# Editing a nanobody against signal peptidase I

The target is an archaeal signal peptidase I, possibly a single domain of it: MEVLKGNFNEGNEKHRGWIIGHFIDEKSPFHSKDFEIKWGRYKKGDSKISIGKNLKSETLTIMIHGRLKIIFPEYKKTFILDKEGDYLFFPKNISHSWVAEEDCMIIGIRWPSIPNDQKIV

The starting nanobody, numbered sequentially along its chain: QVQLQESGGGLVQPGGSLRLSCAASGSTISGQEVGWYRQAPGKQREPVAISDIDGYTIYAEPVKGRFTISRDNAQNKVYLQMNSLKPEDTAVYYCWLYQGRAKKRSWGQGTQVTVSS

Co-folded model of the target and the binder:
């Protein structure tokens, strides 16, 4: 396998922005059980309203541009990411949901990358 | 106006399989949160499987490893493959769609699944 160059804005409809993780073909250099990465582009109003949590993985969300509201109902806290470089880390077993308040671009990282690690709350 | 029509329910023996289908009209399912809920007699409607806006699939604990949600964005359909069915899976199964940009939830009419000898 040699050095690869590409563009994640092209041809990645199968996983809807998830570019690295356990769900990628095992023969791909982007397959990994150690972490998973999302190339997340959203339009205003896009959301994940079903409240879920990761049983074993930890999460880091990085804002590139736009405005993203992340909601933690158990802690009764809400965080806004709206400046380039804003980030939010949260540990395993934390219920969350989110809403894009503007068109935005984020990078999402979870580790480890485990099948069926999420639970509907 | 969004309309969701389920099909594929029926009577099946324990250990058997069924595949539910949900045809959507009035909105695309692409880029939307979609899923399946169920309601057993005398119980509240509960989530079964969700395909979130990013295409990540999430399952209720009792069905993990046995049920698989999938979608066909080109045909505007959502599926639930149910394997290794148990009597406690007996319920009416509802297709569900959330349009985040419209802040609107839509439900199908439901399809009965009965797991019995």
């Amino acid at each position: 396998m040699e050095v690869l160059k590409g563009n994640f804005n092209e041809g990645n409809e199968k996983h809807r922005g998830w570019i690295i993780g356990h769900f990628i073909d095992e023969k791909s250099p982007f397959h990994s059980k150690d972490f998973e990465i999302k190339w997340g582009r959203y339009k205003k109003g896009d959301s994940k309203i079903s409240i879920g949590k990761n049983l074993k993985s930890e999460t880091l969300t990085i804002m590139i541009h736009g405005r993203l509201k992340i909601i933690f109902p158990e802690y009764k806290k809400t965080f806004i990411l709206d400046k380039e470089g804003d980030y939010l880390f949260f540990p395993k077993n934390i219920s969350h949901s989110w809403v894009a308040e503007e068109d935005c671009m984020i990078i999402g990282i979870r580790w480890p990358s485990i099948p069926n690690d999420q639970k509907i709350v | 106006q969004v309309q969701l029509q389920e099909s594929g329910g029926g009577l099946v023996q324990p250990g058997g399989s069924l595949r539910l289908s949900c045809a959507a009209s009035g909105s695309t399912i692409s880029g939307q949160e979609v899923g399946w809920y169920r309601q057993a007699p005398g119980k509240q409607r509960e989530p079964v499987a969700i395909s979130d806006i990013d295409g990540y699939t999430i399952y209720a604990e009792p069905v993990k490893g046995r049920f698989t949600i999938s979608r066909d964005n080109a045909q505007n359909k959502v599926y639930l493959q149910m394997n290794s069915l148990k009597p406690e899976d007996t319920a009416v199964y509802y297709c569900w769609l959330y349009q985040g940009r419209a802040k609107k939830r839509s439900w199908g009419q439901g399809t009965q699944v009965t797991v019995s000898s």

All structures and outcomes here are computed predictions, with no binding measured.

## Isoleucine 53 to valine

Problem: What happens to predicted binding when the binder's CDR2 carries isoleucine 53 to valine?

Solution: It probably deteriorates, so the starting design remains the current lead. Valine keeps the backbone hydrogen bond to target Arg16 and the contact with target Trp98, but meets Ser47 instead of Asp46. The shorter side chain may fill this space less well.

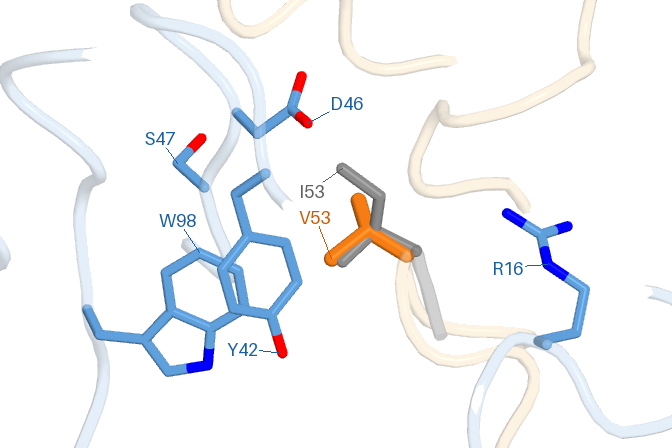
Isoleucine 53 (gray) to valine (orange), with target Arg16, Asp46, Ser47 and Trp98 in blue. These views use one predicted model apiece and draw its polar contacts as dashes; the text follows the consensus of the predictions, so the two can differ.

## Tyrosine 98 to arginine

Problem: Is the predicted effect of tyrosine 98 to arginine, in CDR3, positive, negative or null?

Solution: Strongly negative. The tyrosine rests against target Ile49, and the mutant cannot be placed reliably on the target. A charged group plausibly makes a poor partner for that hydrophobic side chain.

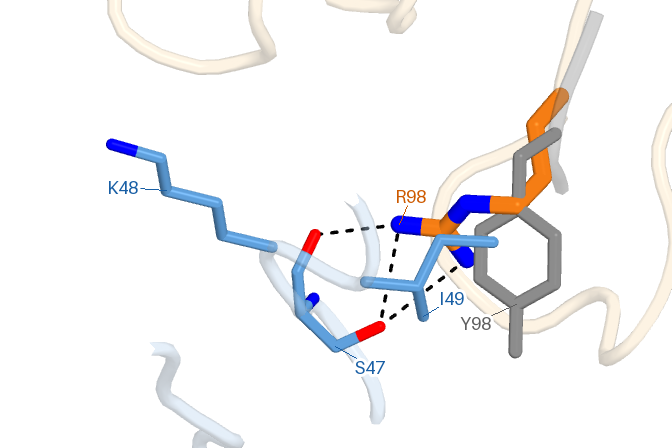
Tyrosine 98 to arginine, beside target Ser47, Lys48 and Ile49.

## Glycine 31 to glutamate

Problem: Is glycine 31 to glutamate, in CDR1, a predicted gain, a loss or neutral?

Solution: Neutral, and the edit is dropped. Glycine only grazes target Arg16, and glutamate finds no lasting partner despite that nearby positive charge.

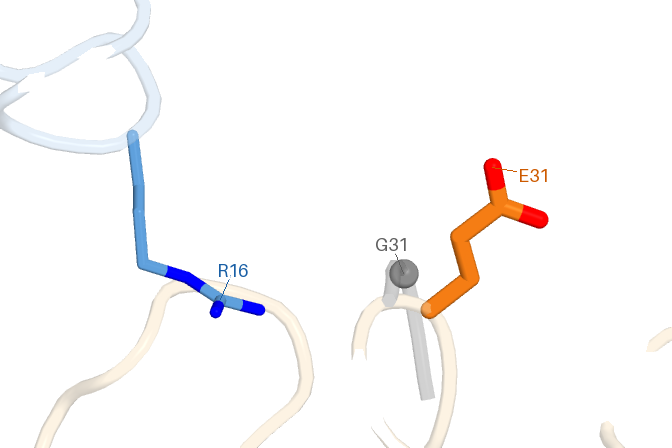
Glycine 31 to glutamate, near target Arg16.

## Tyrosine 56 to asparagine

Problem: Is modelled binding weaker or stronger with tyrosine 56 to asparagine, in CDR2?

Solution: Neither, so tyrosine stays. Ring contacts with target Trp18, Arg110 and Gln118 give way to a hydrogen bond with Arg110, which may offset the lost packing.

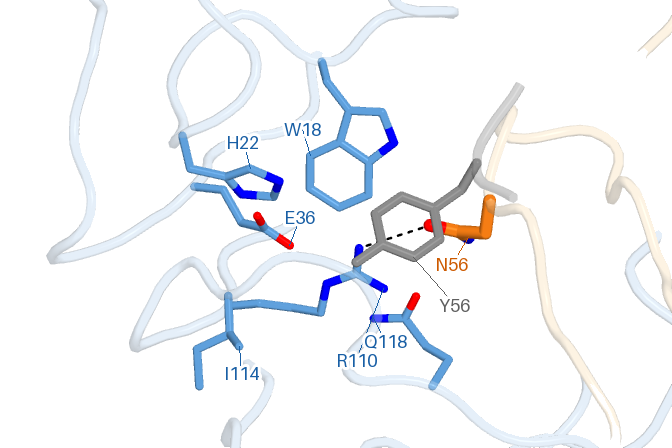
Tyrosine 56 to asparagine, among target Trp18, Arg110 and Gln118.

## Isoleucine 58 to histidine

Problem: How does predicted binding respond to isoleucine 58 to histidine, in CDR2?

Solution: It probably stays level, and the current lead stands. Histidine loses target Lys119 but still lies against Gln118 and Ile120, suggesting that this position tolerates a more polar side chain.

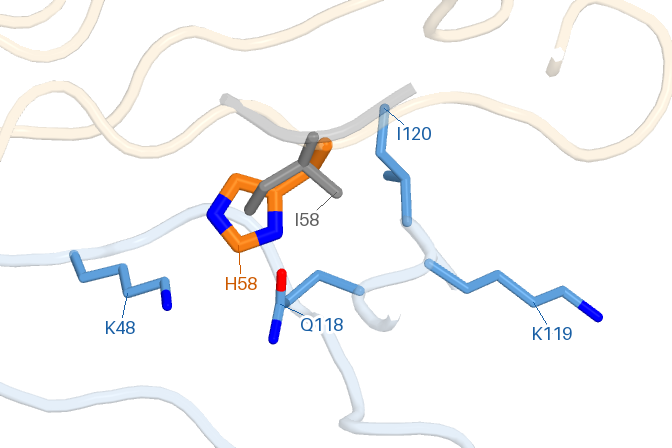
Isoleucine 58 to histidine, beside target Gln118, Lys119 and Ile120.

## Isoleucine 50 to glutamine

Problem: Does isoleucine 50 to glutamine, in CDR2, have a positive, negative or null effect on computed affinity?

Solution: Negative. Both side chains touch target Ile120, so the contacts alone do not explain it. A polar amide may simply suit that hydrocarbon neighbour less well.

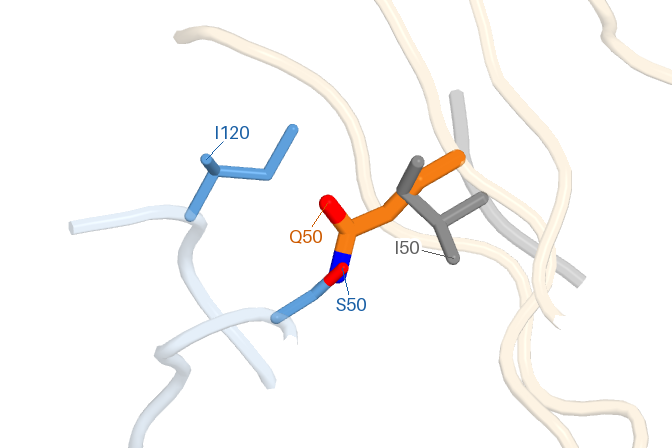
Isoleucine 50 to glutamine, with target Ser50 and Ile120.

## Isoleucine 53 to histidine

Problem: Is isoleucine 53 to histidine a gain, a loss or neutral for predicted binding?

Solution: A large loss. Isoleucine fits against target Asp46 and Trp98, whereas the histidine mutant has no dependable bound arrangement. Its ring may be too wide or too polar for this spot.

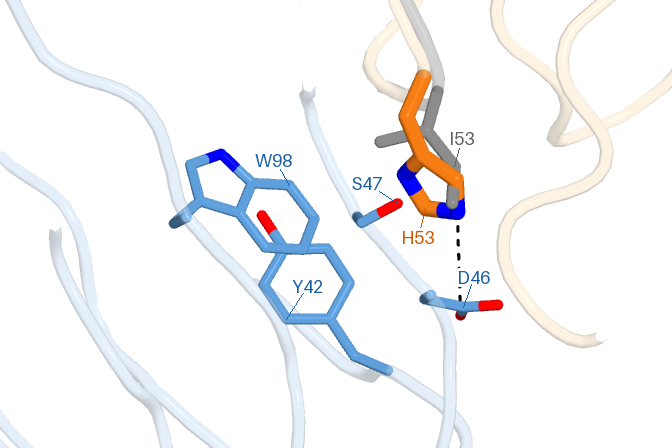
Isoleucine 53 to histidine, near target Tyr42, Asp46 and Trp98.

## Tyrosine 59 to tryptophan

Problem: Weaker or stronger: the binder with tyrosine 59 to tryptophan, in CDR2?

Solution: Stronger in the prediction, and this mutant becomes the current lead. Tyrosine only skims the target's C-terminal stretch. Tryptophan presses against target Asn116 and hydrogen-bonds to it, while its backbone pairs with those of Gln118 and Ile120. The larger ring may settle the chains into this strand-like pairing, outweighing some packing lost at binder Ile50 and Tyr56.

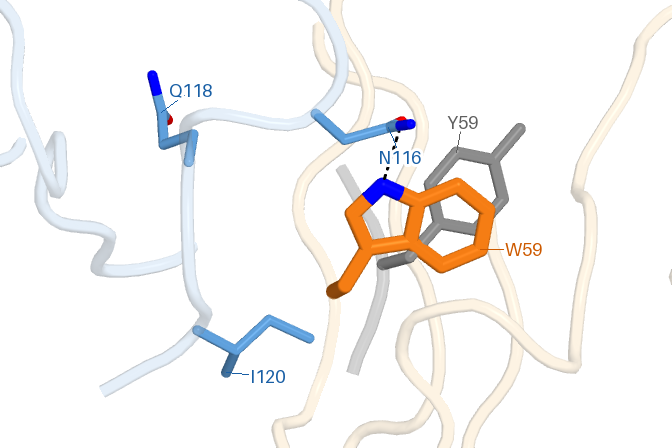
Tyrosine 59 to tryptophan, alongside target Asn116, Gln118 and Ile120.

## Isoleucine 53 to threonine and tyrosine 98 to alanine

Problem: What happens to predicted binding with both isoleucine 53 to threonine and tyrosine 98 to alanine?

Solution: It probably deteriorates sharply. The original side chains cover target Asp46, Trp98 and Ile49, and with smaller replacements no trustworthy complex emerges. Lost packing is a likely cause, but this mutant cannot separate the two edits.

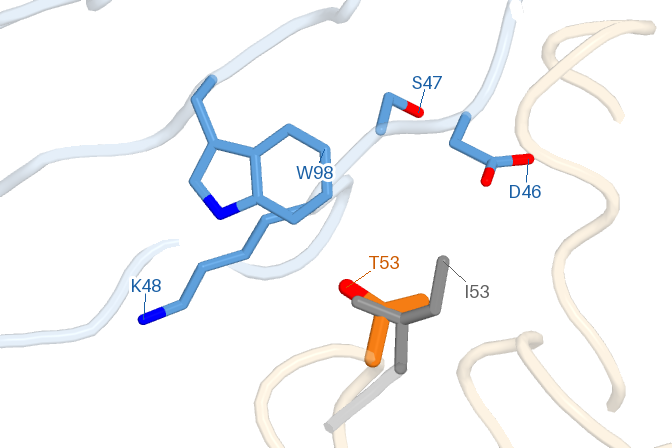
Isoleucine 53 to threonine, near target Asp46, Ser47, Lys48 and Trp98.

## Glutamate 33 to glutamine

Problem: Is the expected effect of glutamate 33 to glutamine, in CDR1, positive, negative or null?

Solution: Strongly negative. Glutamate hydrogen-bonds to the backbone of target Ile49 and Ser50, and to the Ser50 side chain. Glutamine keeps the Ile49 bond and touches Lys48 and Ile51, but lets go of Ser50. Both carboxylate oxygens accept hydrogen bonds, so exchanging one for a donor probably disrupts the network.

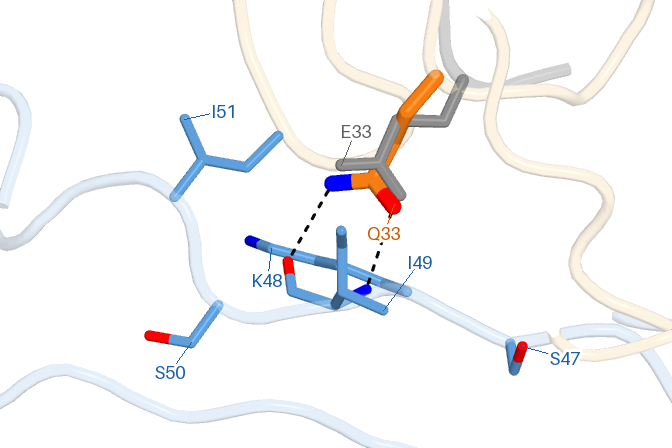
Glutamate 33 to glutamine, beside target Lys48, Ile49, Ser50 and Ile51.

## Tyrosine 56 to arginine

Problem: Gain, loss or neutral: what is predicted for tyrosine 56 to arginine?

Solution: A gain, and Arg56 joins Trp59 in the current lead. Where tyrosine leans on target Gln118, arginine lies against Trp18 and Phe23 and forms a salt bridge with Glu36. Aromatic rings and an acid both suit its flat, positive tip, apparently enough to outweigh the like charge of nearby target Arg110.

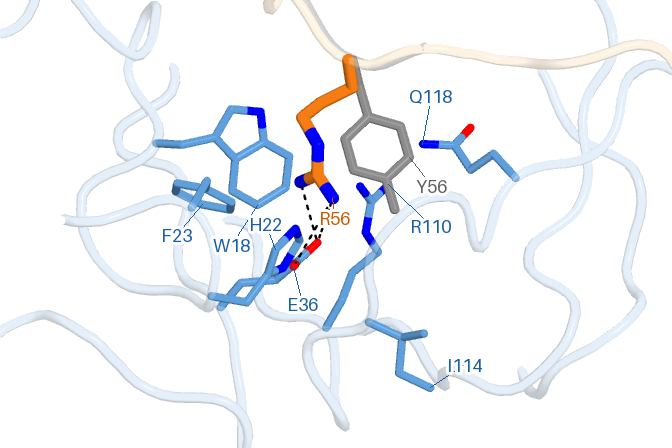
Tyrosine 56 to arginine, among target Trp18, Phe23, Glu36 and Arg110.

## Glycine 31 to tryptophan

Problem: Does glycine 31 to tryptophan make computed binding weaker or stronger?

Solution: Neither, so glycine stays. The ring makes fuller contact with target Arg16, while binder Asp54 loses touch with target Trp18. Extra bulk here seems to add little.

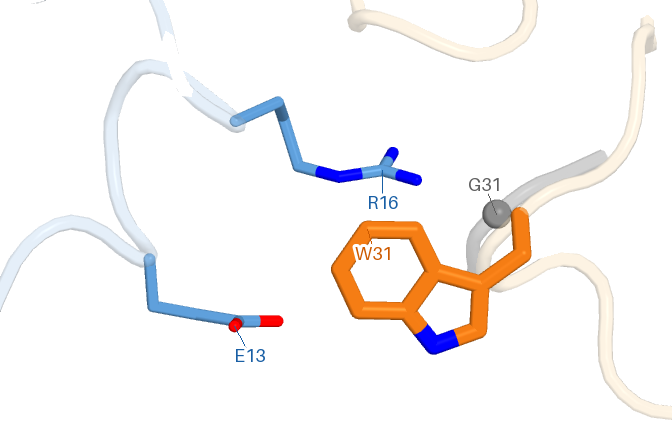
Glycine 31 to tryptophan, near target Glu13 and Arg16.

## Isoleucine 53 to threonine

Problem: What happens to predicted binding with isoleucine 53 to threonine alone?

Solution: It probably deteriorates sharply. Threonine gains a backbone hydrogen bond to target Arg16 but gives up the packing against target Asp46 and Trp98. Next door, binder Asp54 loses its hydrogen bond to target Tyr42. Taken with valine and histidine, this suggests that both isoleucine's shape and its hydrophobicity matter.

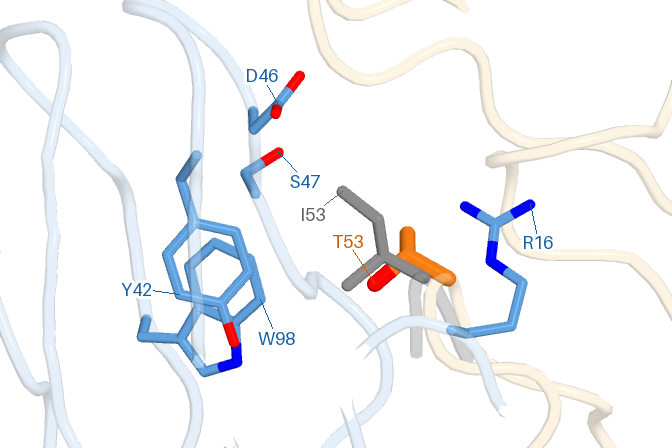
Isoleucine 53 to threonine, with target Arg16, Tyr42, Asp46 and Trp98.

## Glutamate 33 to asparagine

Problem: Is glutamate 33 to asparagine positive, negative or null for modelled affinity?

Solution: Strongly negative. The hydrogen bonds to target Ile49 and Ser50 disappear, and asparagine bonds to the Ser47 backbone instead. Since the longer glutamine also fares badly, the missing carboxylate is a likelier cause than reach alone.

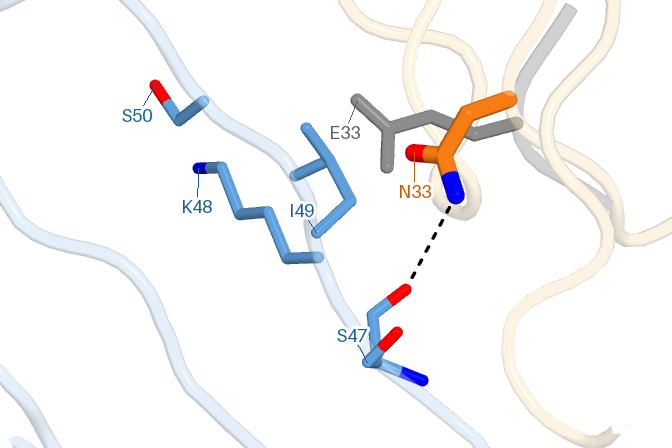
Glutamate 33 to asparagine, beside target Ser47, Ile49 and Ser50.

## Tryptophan 59 to leucine

Problem: Does tryptophan 59 to leucine count as a predicted gain, a loss or neutral?

Solution: A loss. The backbone pairing with target Gln118 and Ile120 is gone, leaving only a glancing contact with Ile120. Leucine has the same backbone atoms, so tryptophan's side chain probably helps to position them.

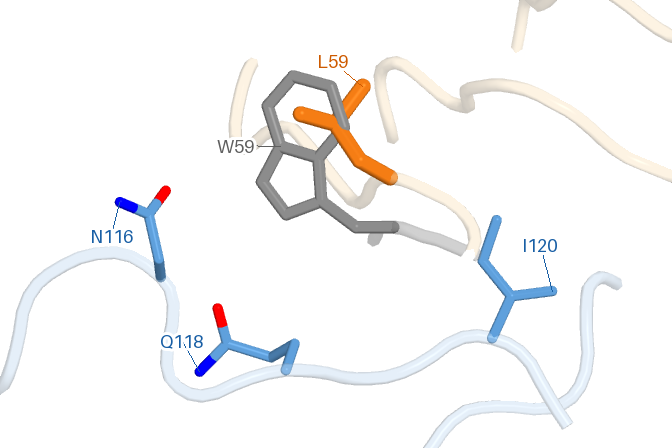
Tryptophan 59 to leucine, alongside target Asn116, Gln118 and Ile120.

## Tyrosine 98 to isoleucine and arginine 101 to leucine

Problem: Weaker or stronger: a CDR3 mutant with tyrosine 98 to isoleucine and arginine 101 to leucine?

Solution: Much weaker, by prediction. Binder Ile98 still meets target Ile49. Leucine at 101 keeps target Gly45 and trades Lys43 for Lys44, but cannot make arginine's salt bridge with Asp46. That lost charge pair may contribute, though neither edit is tested alone.

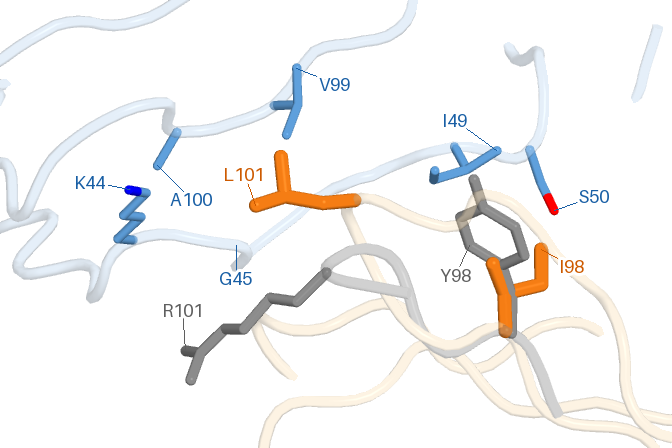
Tyrosine 98 to isoleucine and arginine 101 to leucine, with the old binder overlaid on the new pose, near target Lys44, Gly45 and Ile49.

## Glycine 100 to serine

Problem: What becomes of predicted binding with glycine 100 to serine, in CDR3?

Solution: It probably stays level, and the edit is not kept. Glycine hardly reaches the target, whereas serine hydrogen-bonds to the backbone of target Gly45 and touches Asp46 and Ser47. Meanwhile binder Asp52 loses its salt bridge with target Lys48, so the changes may cancel.

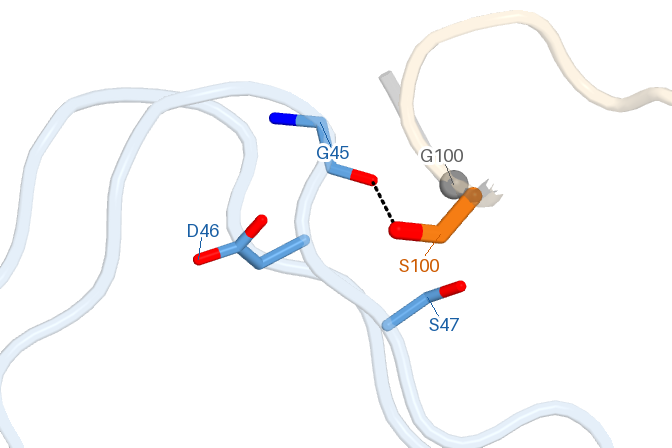
Glycine 100 to serine, beside target Gly45, Asp46 and Ser47.

## Threonine 57 to proline and isoleucine 58 to glutamate

Problem: In CDR2, is the combined effect of threonine 57 to proline and isoleucine 58 to glutamate positive, negative or null?

Solution: Positive for predicted affinity, and both edits are kept. Glutamate retains isoleucine's contacts with target Gln118 and Ile120, loses Lys119, and adds a hydrogen bond to Ser50. It also takes over the salt bridge with target Lys48 from binder Asp52. Proline, like threonine, only brushes target Gln118, but may stiffen the backbone. The credit belongs to the pair.

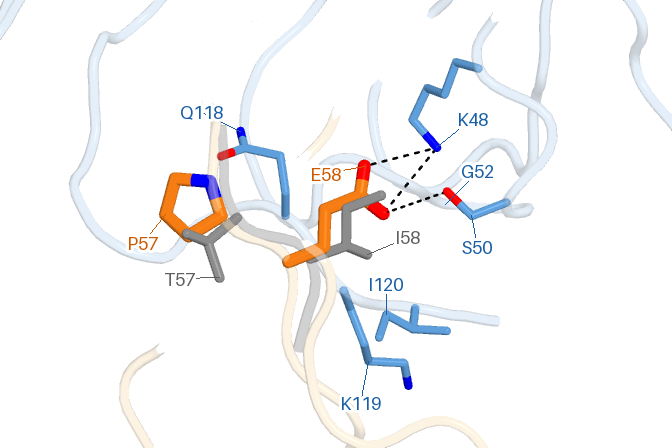
Threonine 57 to proline and isoleucine 58 to glutamate, near target Lys48, Ser50, Gln118 and Ile120.

## The resulting design

The best design carries tyrosine 56 to arginine, threonine 57 to proline, isoleucine 58 to glutamate and tyrosine 59 to tryptophan, all in CDR2. It is predicted to bind far better than the starting nanobody, with a confidently modelled interface.

Its sequence: QVQLQESGGGLVQPGGSLRLSCAASGSTISGQEVGWYRQAPGKQREPVAISDIDGRPEWAEPVKGRFTISRDNAQNKVYLQMNSLKPEDTAVYYCWLYQGRAKKRSWGQGTQVTVSS

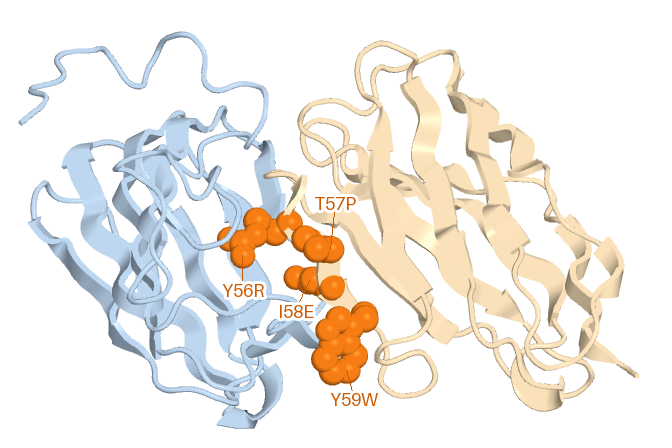
The whole final complex, with the target pale blue, the binder pale orange and the side chains that differ from the start as orange spheres.

## What this target wants from a binder

The predictions favor keeping a carboxylate at binder position 33 to hydrogen-bond with target Ile49 and Ser50, isoleucine at 53 against target Asp46 and Trp98, and a hydrophobic side chain at 50 beside target Ile120. In CDR3 they favor Tyr98 against target Ile49 and Arg101 opposite target Asp46, although Arg101 is only edited as part of a pair. Binder Asp54 bonds to target Lys38 and Tyr42, but its importance is untested.

The predicted gains come from arginine at 56, reaching target Glu36 and its aromatic neighbours; tryptophan at 59, supporting backbone pairing with the target's C-terminal strand; and proline at 57 together with glutamate at 58, which faces target Lys48.

The predictions argue against amides at 33 or glutamine at 50, smaller or more polar residues at 53, leucine at 59 and arginine at 98. Added contacts at 31 and 100 bring no clear benefit, so a new contact should be weighed against what the rest of the interface gives up.